# A nanobody on the helical face of a DUF3572 protein

The nanobody in this tutorial covers a mostly helical surface of a DUF3572 family protein from Paracoccaceae. The patch mixes hydrophobic side chains with polar and charged ones, and the binder meets it with all three CDR loops and part of its framework. Every complex described here is a model, so the binding outcomes are predictions rather than measurements.

Target sequence: MKNPGKPPVYGREAAETLGAQALEWLAGDPERLTGFLGASGLSPRELMTRASDPAILGAILDHLMTSDDLVMAFCDAMGLSYLAPQAARAVLPGGETWHWT

Starting nanobody: QVQLQESGGGLVQPGGSLTLSCAASGYTFSIIISGWFRQAPGKENEGVAAIIVRPGLITYADSVKGRFTISRDNAKDTVYLRMNSLKPEDTAIYYCASVKVEPRSGLINNYWGQGTQVTVSS

Here is the predicted structure of the unmutated complex.
């Protein structure tokens, strides 16, 4: 890995912001957002209700990190360290184990 | 700021049809998802239908699938809910809702209309 420098440090609010940016990025491509909904088991209706819920924002970051191609595309688009999603995820609810209905 | 205004509610017989409209005004360009919720007396809010603005991916609650159709007119910033084969259990206040996410800041805003009553009565 040649992503130099230390992992970014996220507070809760900054992590929620990153999750929301990821949501916006996913929504820009039909297959990306559909992929998240399929993998997470969330319906569009649930996402609509809970888009700002820190647990949902964490689940979005989890989804990005299931694929090297996906997480790298996001980070490249946003100008972020490839370690940023992982660092942000750690401070959102369910950062050790994801629970969702 | 975004304002949502529902219209099209009313009284209809079982088996009838109604079309609800939700006109959005204001700074609407970063709305990512819109939809309809309903609340019947003594029940919790139910998400009825949702549409992802790009690419128009749609989902419905199981209770309305095959009977209701959500659509969006992007030029008018208006979301529609066409309701066919209405049943008494569809009686509720129907609310339009939208989620807006600002592209750079990631600020999430949720907008709701005032609601429009739909009554299905035999």

Residues are numbered sequentially along each chain, with no antibody numbering scheme. Mutations are always in the binder, and each variant is made from and compared with the incumbent, the best design so far.

## The surface facing target M48

Problem: Binder G35, in CDR1, only grazes target M48. What does G35→D do?

Solution: The predicted effect is strongly negative, and the variant has no reliable pose. Aspartate probably brings both bulk and an unpartnered charge into a tight space beside the methionine.

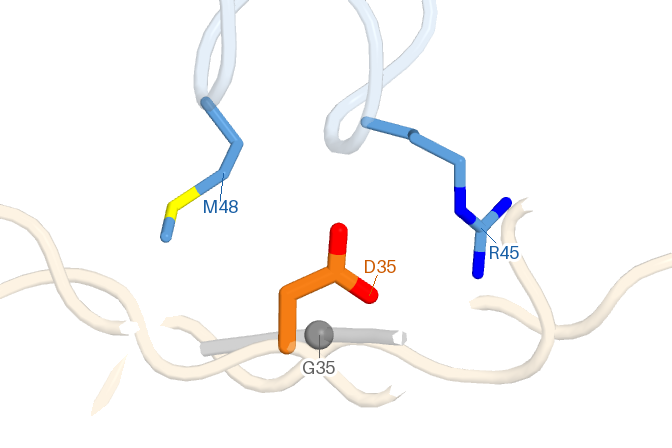
G35→D near target R45 and M48, with the old side chain gray, the new one orange and target residues blue. Each close-up shows one of several predicted models, with close polar atoms joined by dashes; the discussion ignores those that don't recur across predictions.

Problem: Like G35, binder A97 in CDR3 lies at the edge of contact with target M48. How does G35→F/A97→L fare?

Solution: Again the predicted effect is large and negative, with no dependable placement of the binder. Both replacements are hydrophobic, but together they may need more room than M48 leaves.

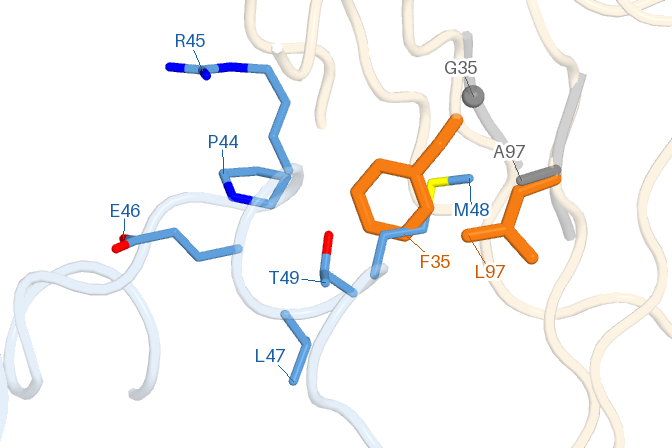
G35→F/A97→L laid onto the earlier design's pose, with target P44 through T49.

Problem: Binder R54 in CDR2 brushes target A27 and G28, while V99 in CDR3 rests on target M48. What follows from R54→W/V99→A?

Solution: The variant has a sharply negative predicted effect and cannot be docked with confidence. Alanine may leave M48 poorly covered, or tryptophan may fit badly where a flexible arginine stood. The pair does not separate these possibilities.

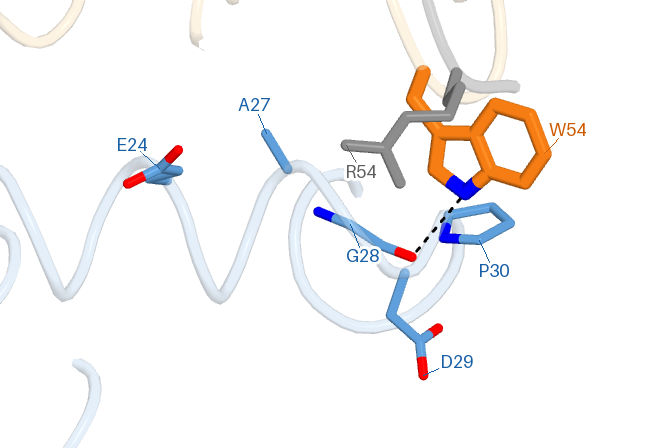
R54→W beside target E24 and A27 through P30.

Problem: Binder S34 in CDR1 makes only marginal contact with target M48. Does S34→G matter?

Solution: It does: the predicted effect is negative, and the pose becomes uncertain. So faint a contact hardly explains this, but glycine may loosen the backbone that positions its neighbors.

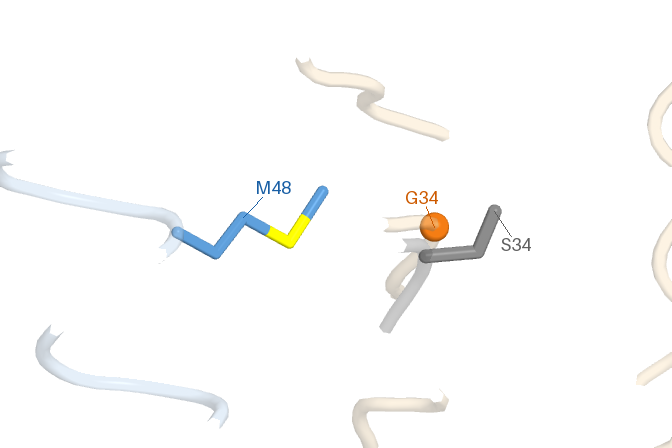
S34→G next to target M48.

## CDR2 and the neighboring loops

Problem: Binder P55 in CDR2 sits against target P30. What is the effect of P55→V?

Solution: The predicted effect is positive, and this variant becomes the incumbent. V55 spreads across target G28, D29 and P30, and binder R54 gains a salt bridge to target E24. Removing proline's ring constraint may let the loop settle closer to this turn in the target.

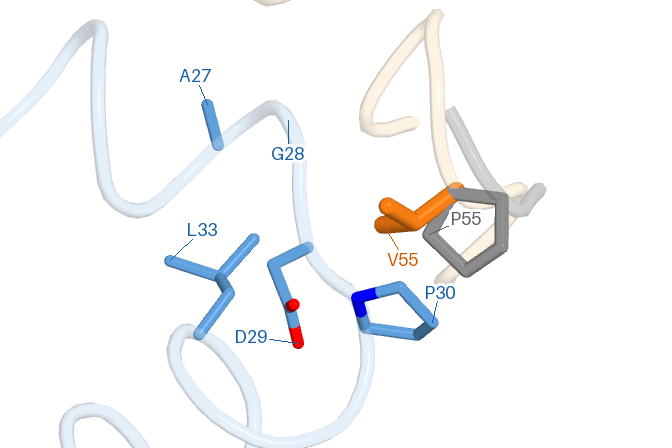
P55→V with target A27 through P30 and L33.

Problem: Binder I32 in CDR1 lies on target L23 and A27, and I108 in CDR3 on target A20 and S52. How does I32→R/I108→L compare?

Solution: A strongly negative predicted effect comes with the loss of a credible pose. Placing a long, charged arginine on a nonpolar patch is a plausible cause, though the leucine may contribute.

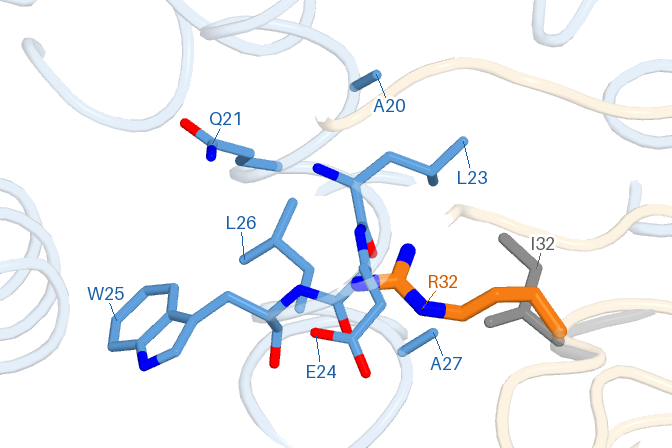
I32→R laid onto the earlier design's pose, with target A20, Q21 and L23 through A27.

Problem: Binder A50 in CDR2 nestles against target P44, R45 and M48, whereas S98 in CDR3 has no consistent target contact. What does A50→Q/S98→Y bring?

Solution: The predicted effect is heavily negative, and no convincing complex forms in the model. Glutamine may overfill the space that alanine occupies, while tyrosine could disturb the base of CDR3.

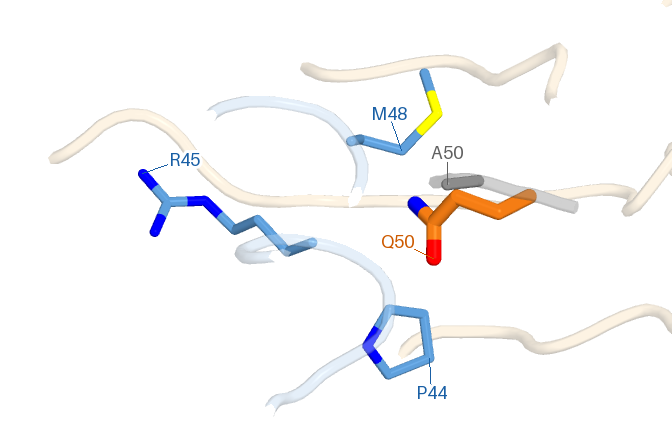
A50→Q facing target P44, R45 and M48.

Problem: Binder L57 in CDR2 contacts target L33, and N110 in CDR3 just reaches target M48 and S52. What happens with L57→I/N110→H?

Solution: The predicted effect is positive, so both mutations are carried forward. I57 stays on L33. H110 hydrogen-bonds to the M48 backbone and to S52 and leans on target T49, while binder I108 picks up target A51. A ring that can both pack and hydrogen-bond seems well suited to this spot, although neither mutation is tested alone.

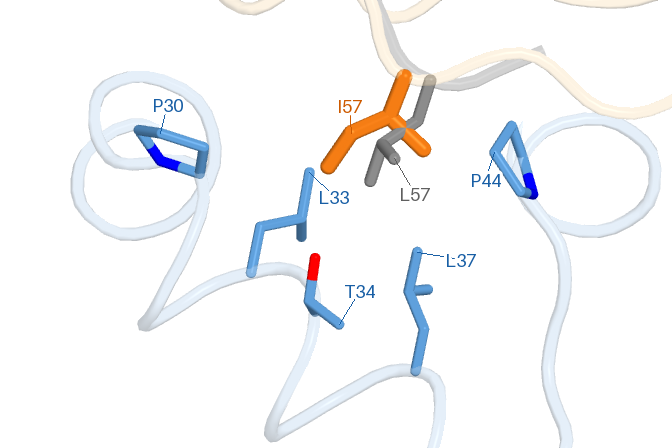
L57→I among target P30, L33, T34, L37 and P44.

## Around target P44

Problem: Binder I52 in CDR2 touches target A27, L33 and P44, and G35 still skims target M48. What comes of G35→F/I52→M?

Solution: The predicted effect is strongly negative. F35 does pack against M48, and M52 trades A27 for target L47. However, binder F37 loses target T49, and binder A50 loses target P44 and R45. The added bulk seems to pry established contacts apart, consistent with the earlier results at position 35.

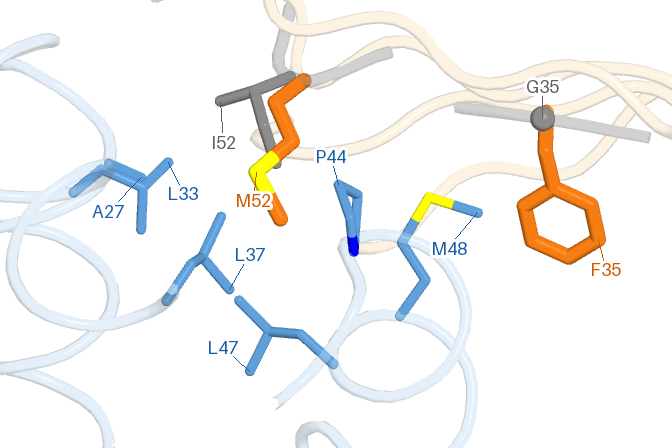
G35→F/I52→M with target A27, L33, L37, P44, L47 and M48.

Problem: Binder T59 in CDR2 lies along target P44 and R45, and A97 remains barely in reach of target M48. How does T59→R/A97→Q perform?

Solution: Here the predicted effect is large and negative. R59 keeps the same partners and Q97 now presses on M48, so the contacts alone do not explain it. Repulsion from target R45, or crowding by a polar group at M48, could be responsible.

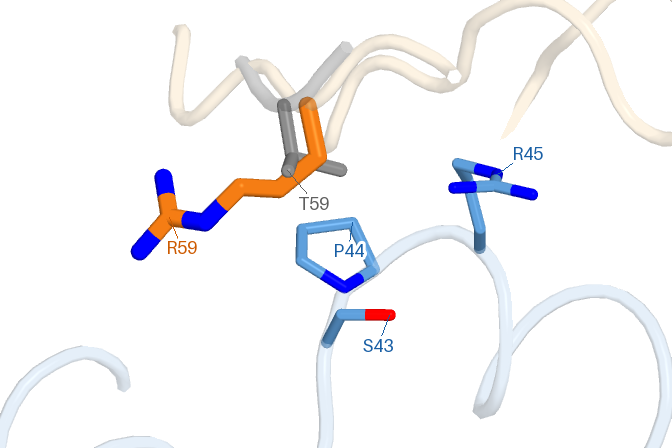
T59→R beside target S43, P44 and R45.

Problem: With T59 on target P44 and R45, and binder I108 on target A20, A51 and S52, what does T59→V/I108→L do?

Solution: Its predicted effect is negative. Both new residues keep their partners, binder L107 reaches target E13 and E16, and binder H110 reaches target R50. But the R54 salt bridge disappears, binder I32 leaves target A27, and binder I57 leaves target L33. Small changes in shape or polarity apparently shift the binder away from more useful contacts.

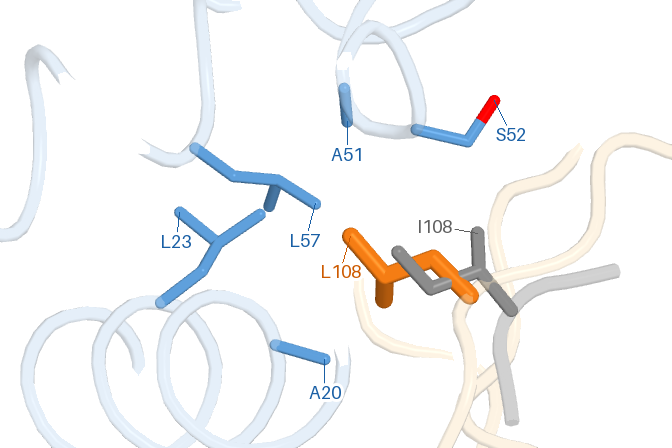
I108→L with target A20, L23, A51, S52 and L57.

Problem: Binder I52 spans target A27, L33 and P44, while V101 in CDR3 covers target A20 and E24. What is the result of I52→V/V101→I?

Solution: A positive predicted effect makes this the new incumbent. V52 gives up A27 but keeps L33 and P44, I101 extends to target L23, and binder I33 gains P44. Trimming one branched side chain while lengthening another probably improves the fit, though their shares are unknown.

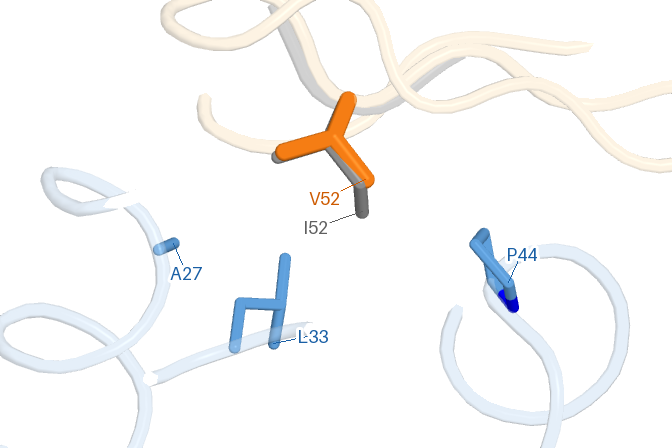
I52→V with target A27, L33 and P44.

## Along CDR3 and CDR1

Problem: Binder L107 in CDR3 has no lasting contact with the target. What does L107→I change?

Solution: The predicted effect is neutral, and the incumbent stays. Isoleucine makes no steady contact either, which likely explains the indifference.

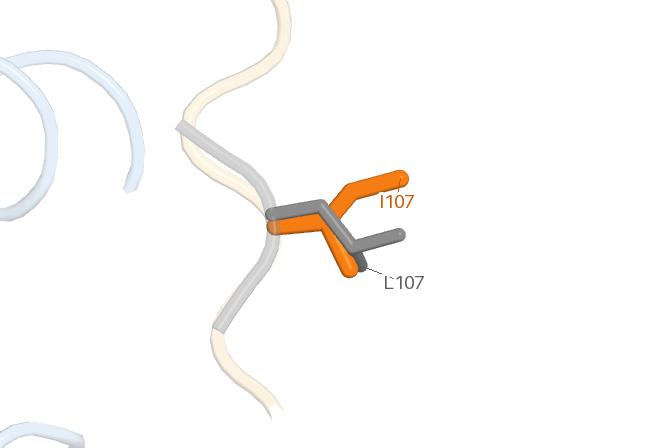
L107→I, with no target residue close enough to be drawn.

Problem: Binder S105 in CDR3 lightly touches target T17 and Q21. How does S105→T fare?

Solution: With a negligible predicted effect, the mutation is not kept. T105 touches the same residues just as lightly. Binder P103 gains a backbone hydrogen bond to Q21, evidently without much benefit.

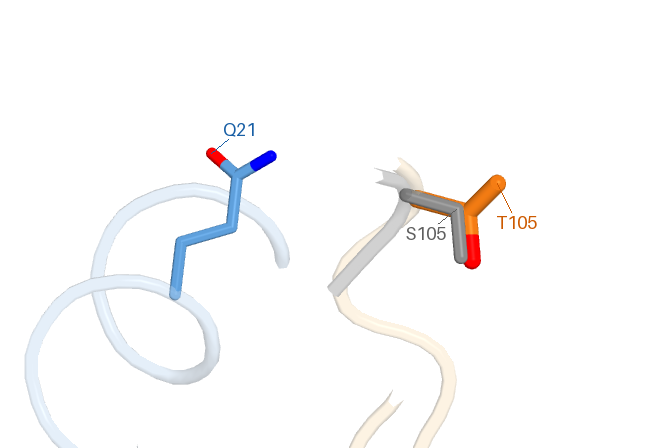
S105→T near target Q21.

Problem: In CDR1, binder F29 has no regular target partner and S34 grazes target M48. What follows from F29→K/S34→M?

Solution: The predicted effect is about nil, leaving the incumbent in place. K29 finds no partner, M34 still only grazes M48, and binder W112 loses target T49. Position 34 accepts a larger side chain here, which supports the idea that glycine's cost came from flexibility.

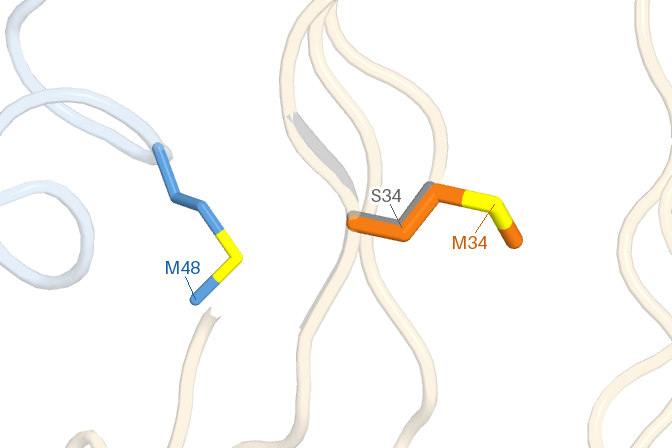
S34→M next to target M48.

Problem: Binder R54 forms a salt bridge with target E24 and hydrogen-bonds to its backbone, while I108 sits on target A20, A51 and S52. What does R54→Q/I108→Y do?

Solution: The predicted effect is severely negative, with no trustworthy pose. Glutamine cannot form the salt bridge, and tyrosine may be too large for the isoleucine's niche. Either could account for the result.

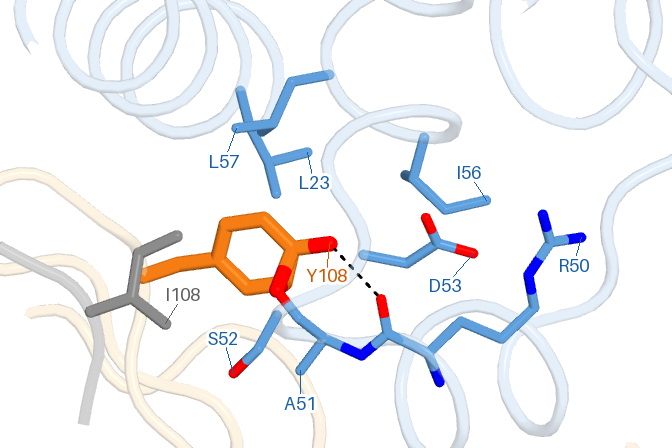
I108→Y with target L23, R50 through D53, I56 and L57.

Problem: Binder I33 in CDR1 packs against target P44, L47 and M48, and I108 against target A20, A51 and S52. How does I33→V/I108→T compare?

Solution: This pair has a strongly negative predicted effect. V33 keeps its partners, but T108 only brushes A20 and S52. Binder R54 loses both links to target E24, and binder I32 loses target L23. New CDR2 contacts with target L33, P44 and R45 do not compensate. Weaker packing at position 108 may let the binder tilt, though the smaller V33 could share the blame.

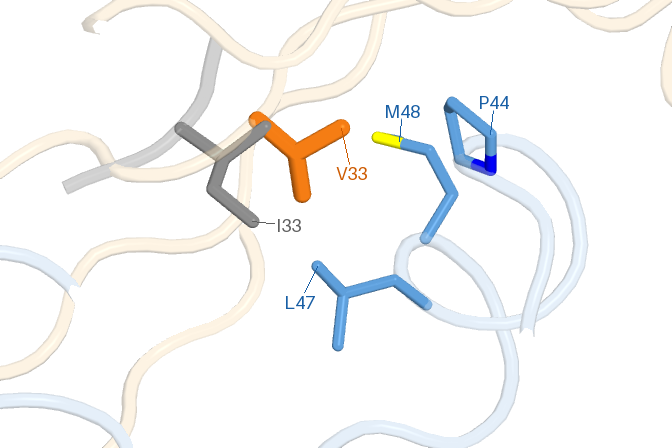
I33→V against target P44, L47 and M48.

Problem: Starting again from I33 on target P44, L47 and M48, what does I33→P alone do?

Solution: The predicted effect is large and negative, and the binder's placement becomes unreliable. Proline shortens the side chain's reach and removes a backbone hydrogen-bond donor, probably distorting CDR1 at a central contact.

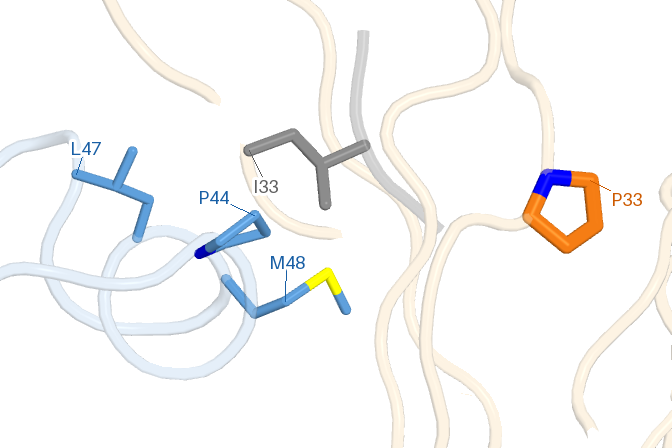
I33→P laid onto the earlier design's pose, with target P44, L47 and M48.

Problem: Binder I32 rests on target L23 and A27. What is the effect of I32→V?

Solution: The predicted effect is essentially neutral, so I32 is retained. V32 only skims target E24 and A27, and binder I33 loses target P44. These losses cost little, suggesting that the trouble with the arginine variant went beyond lost packing.

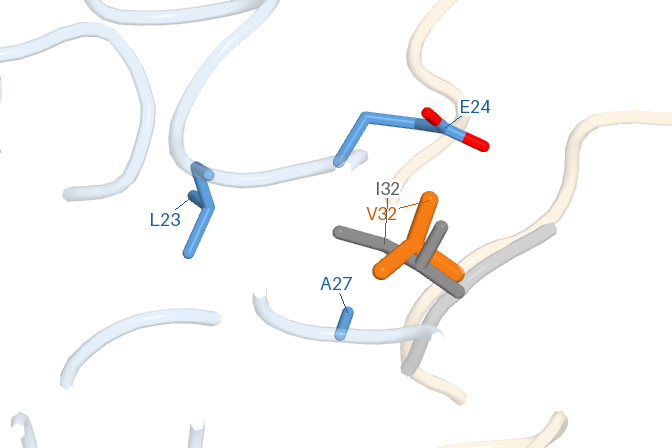
I32→V near target L23, E24 and A27.

## What this target wants from a binder

The best design carries P55→V, L57→I/N110→H and I52→V/V101→I. Its modeled interface is confident, and its predicted binding is far better than that of the starting nanobody.

Final nanobody: QVQLQESGGGLVQPGGSLTLSCAASGYTFSIIISGWFRQAPGKENEGVAAIVVRVGIITYADSVKGRFTISRDNAKDTVYLRMNSLKPEDTAIYYCASVKIEPRSGLINHYWGQGTQVTVSS

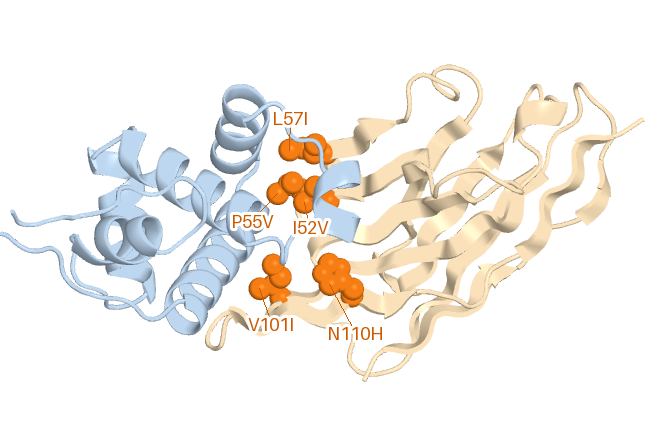
The final complex, with the target pale blue, the binder pale orange and the side chains that differ from the start as orange spheres.

The predictions favor a close hydrophobic fit around target P44 and M48, supplied by binder I33, F37, A50 and V99. They also favor compact, branched side chains on either side: V52 and I57 on target L33, V55 on the target's G28 to P30 turn, I101 on target A20, L23 and E24, and I108 on target A20, A51 and S52.

Polar groups appear most useful where they have a definite partner. Binder R54 pairs with target E24, H110 bonds to the target's M48 backbone and S52, and G47, T59 and Y60 hydrogen-bond with target R45.

The predictions argue against charge or bulk at binder position 35, glycine at 34 and proline at 33. Variants that enlarge A50 or A97, place arginine at 32 or 59, or replace R54 or I108 also do poorly, although that evidence comes from paired mutations. Conservative swaps at 32, 105 and 107 change little. Across this surface, a new contact is expected to help only if the rest of the binder stays well seated.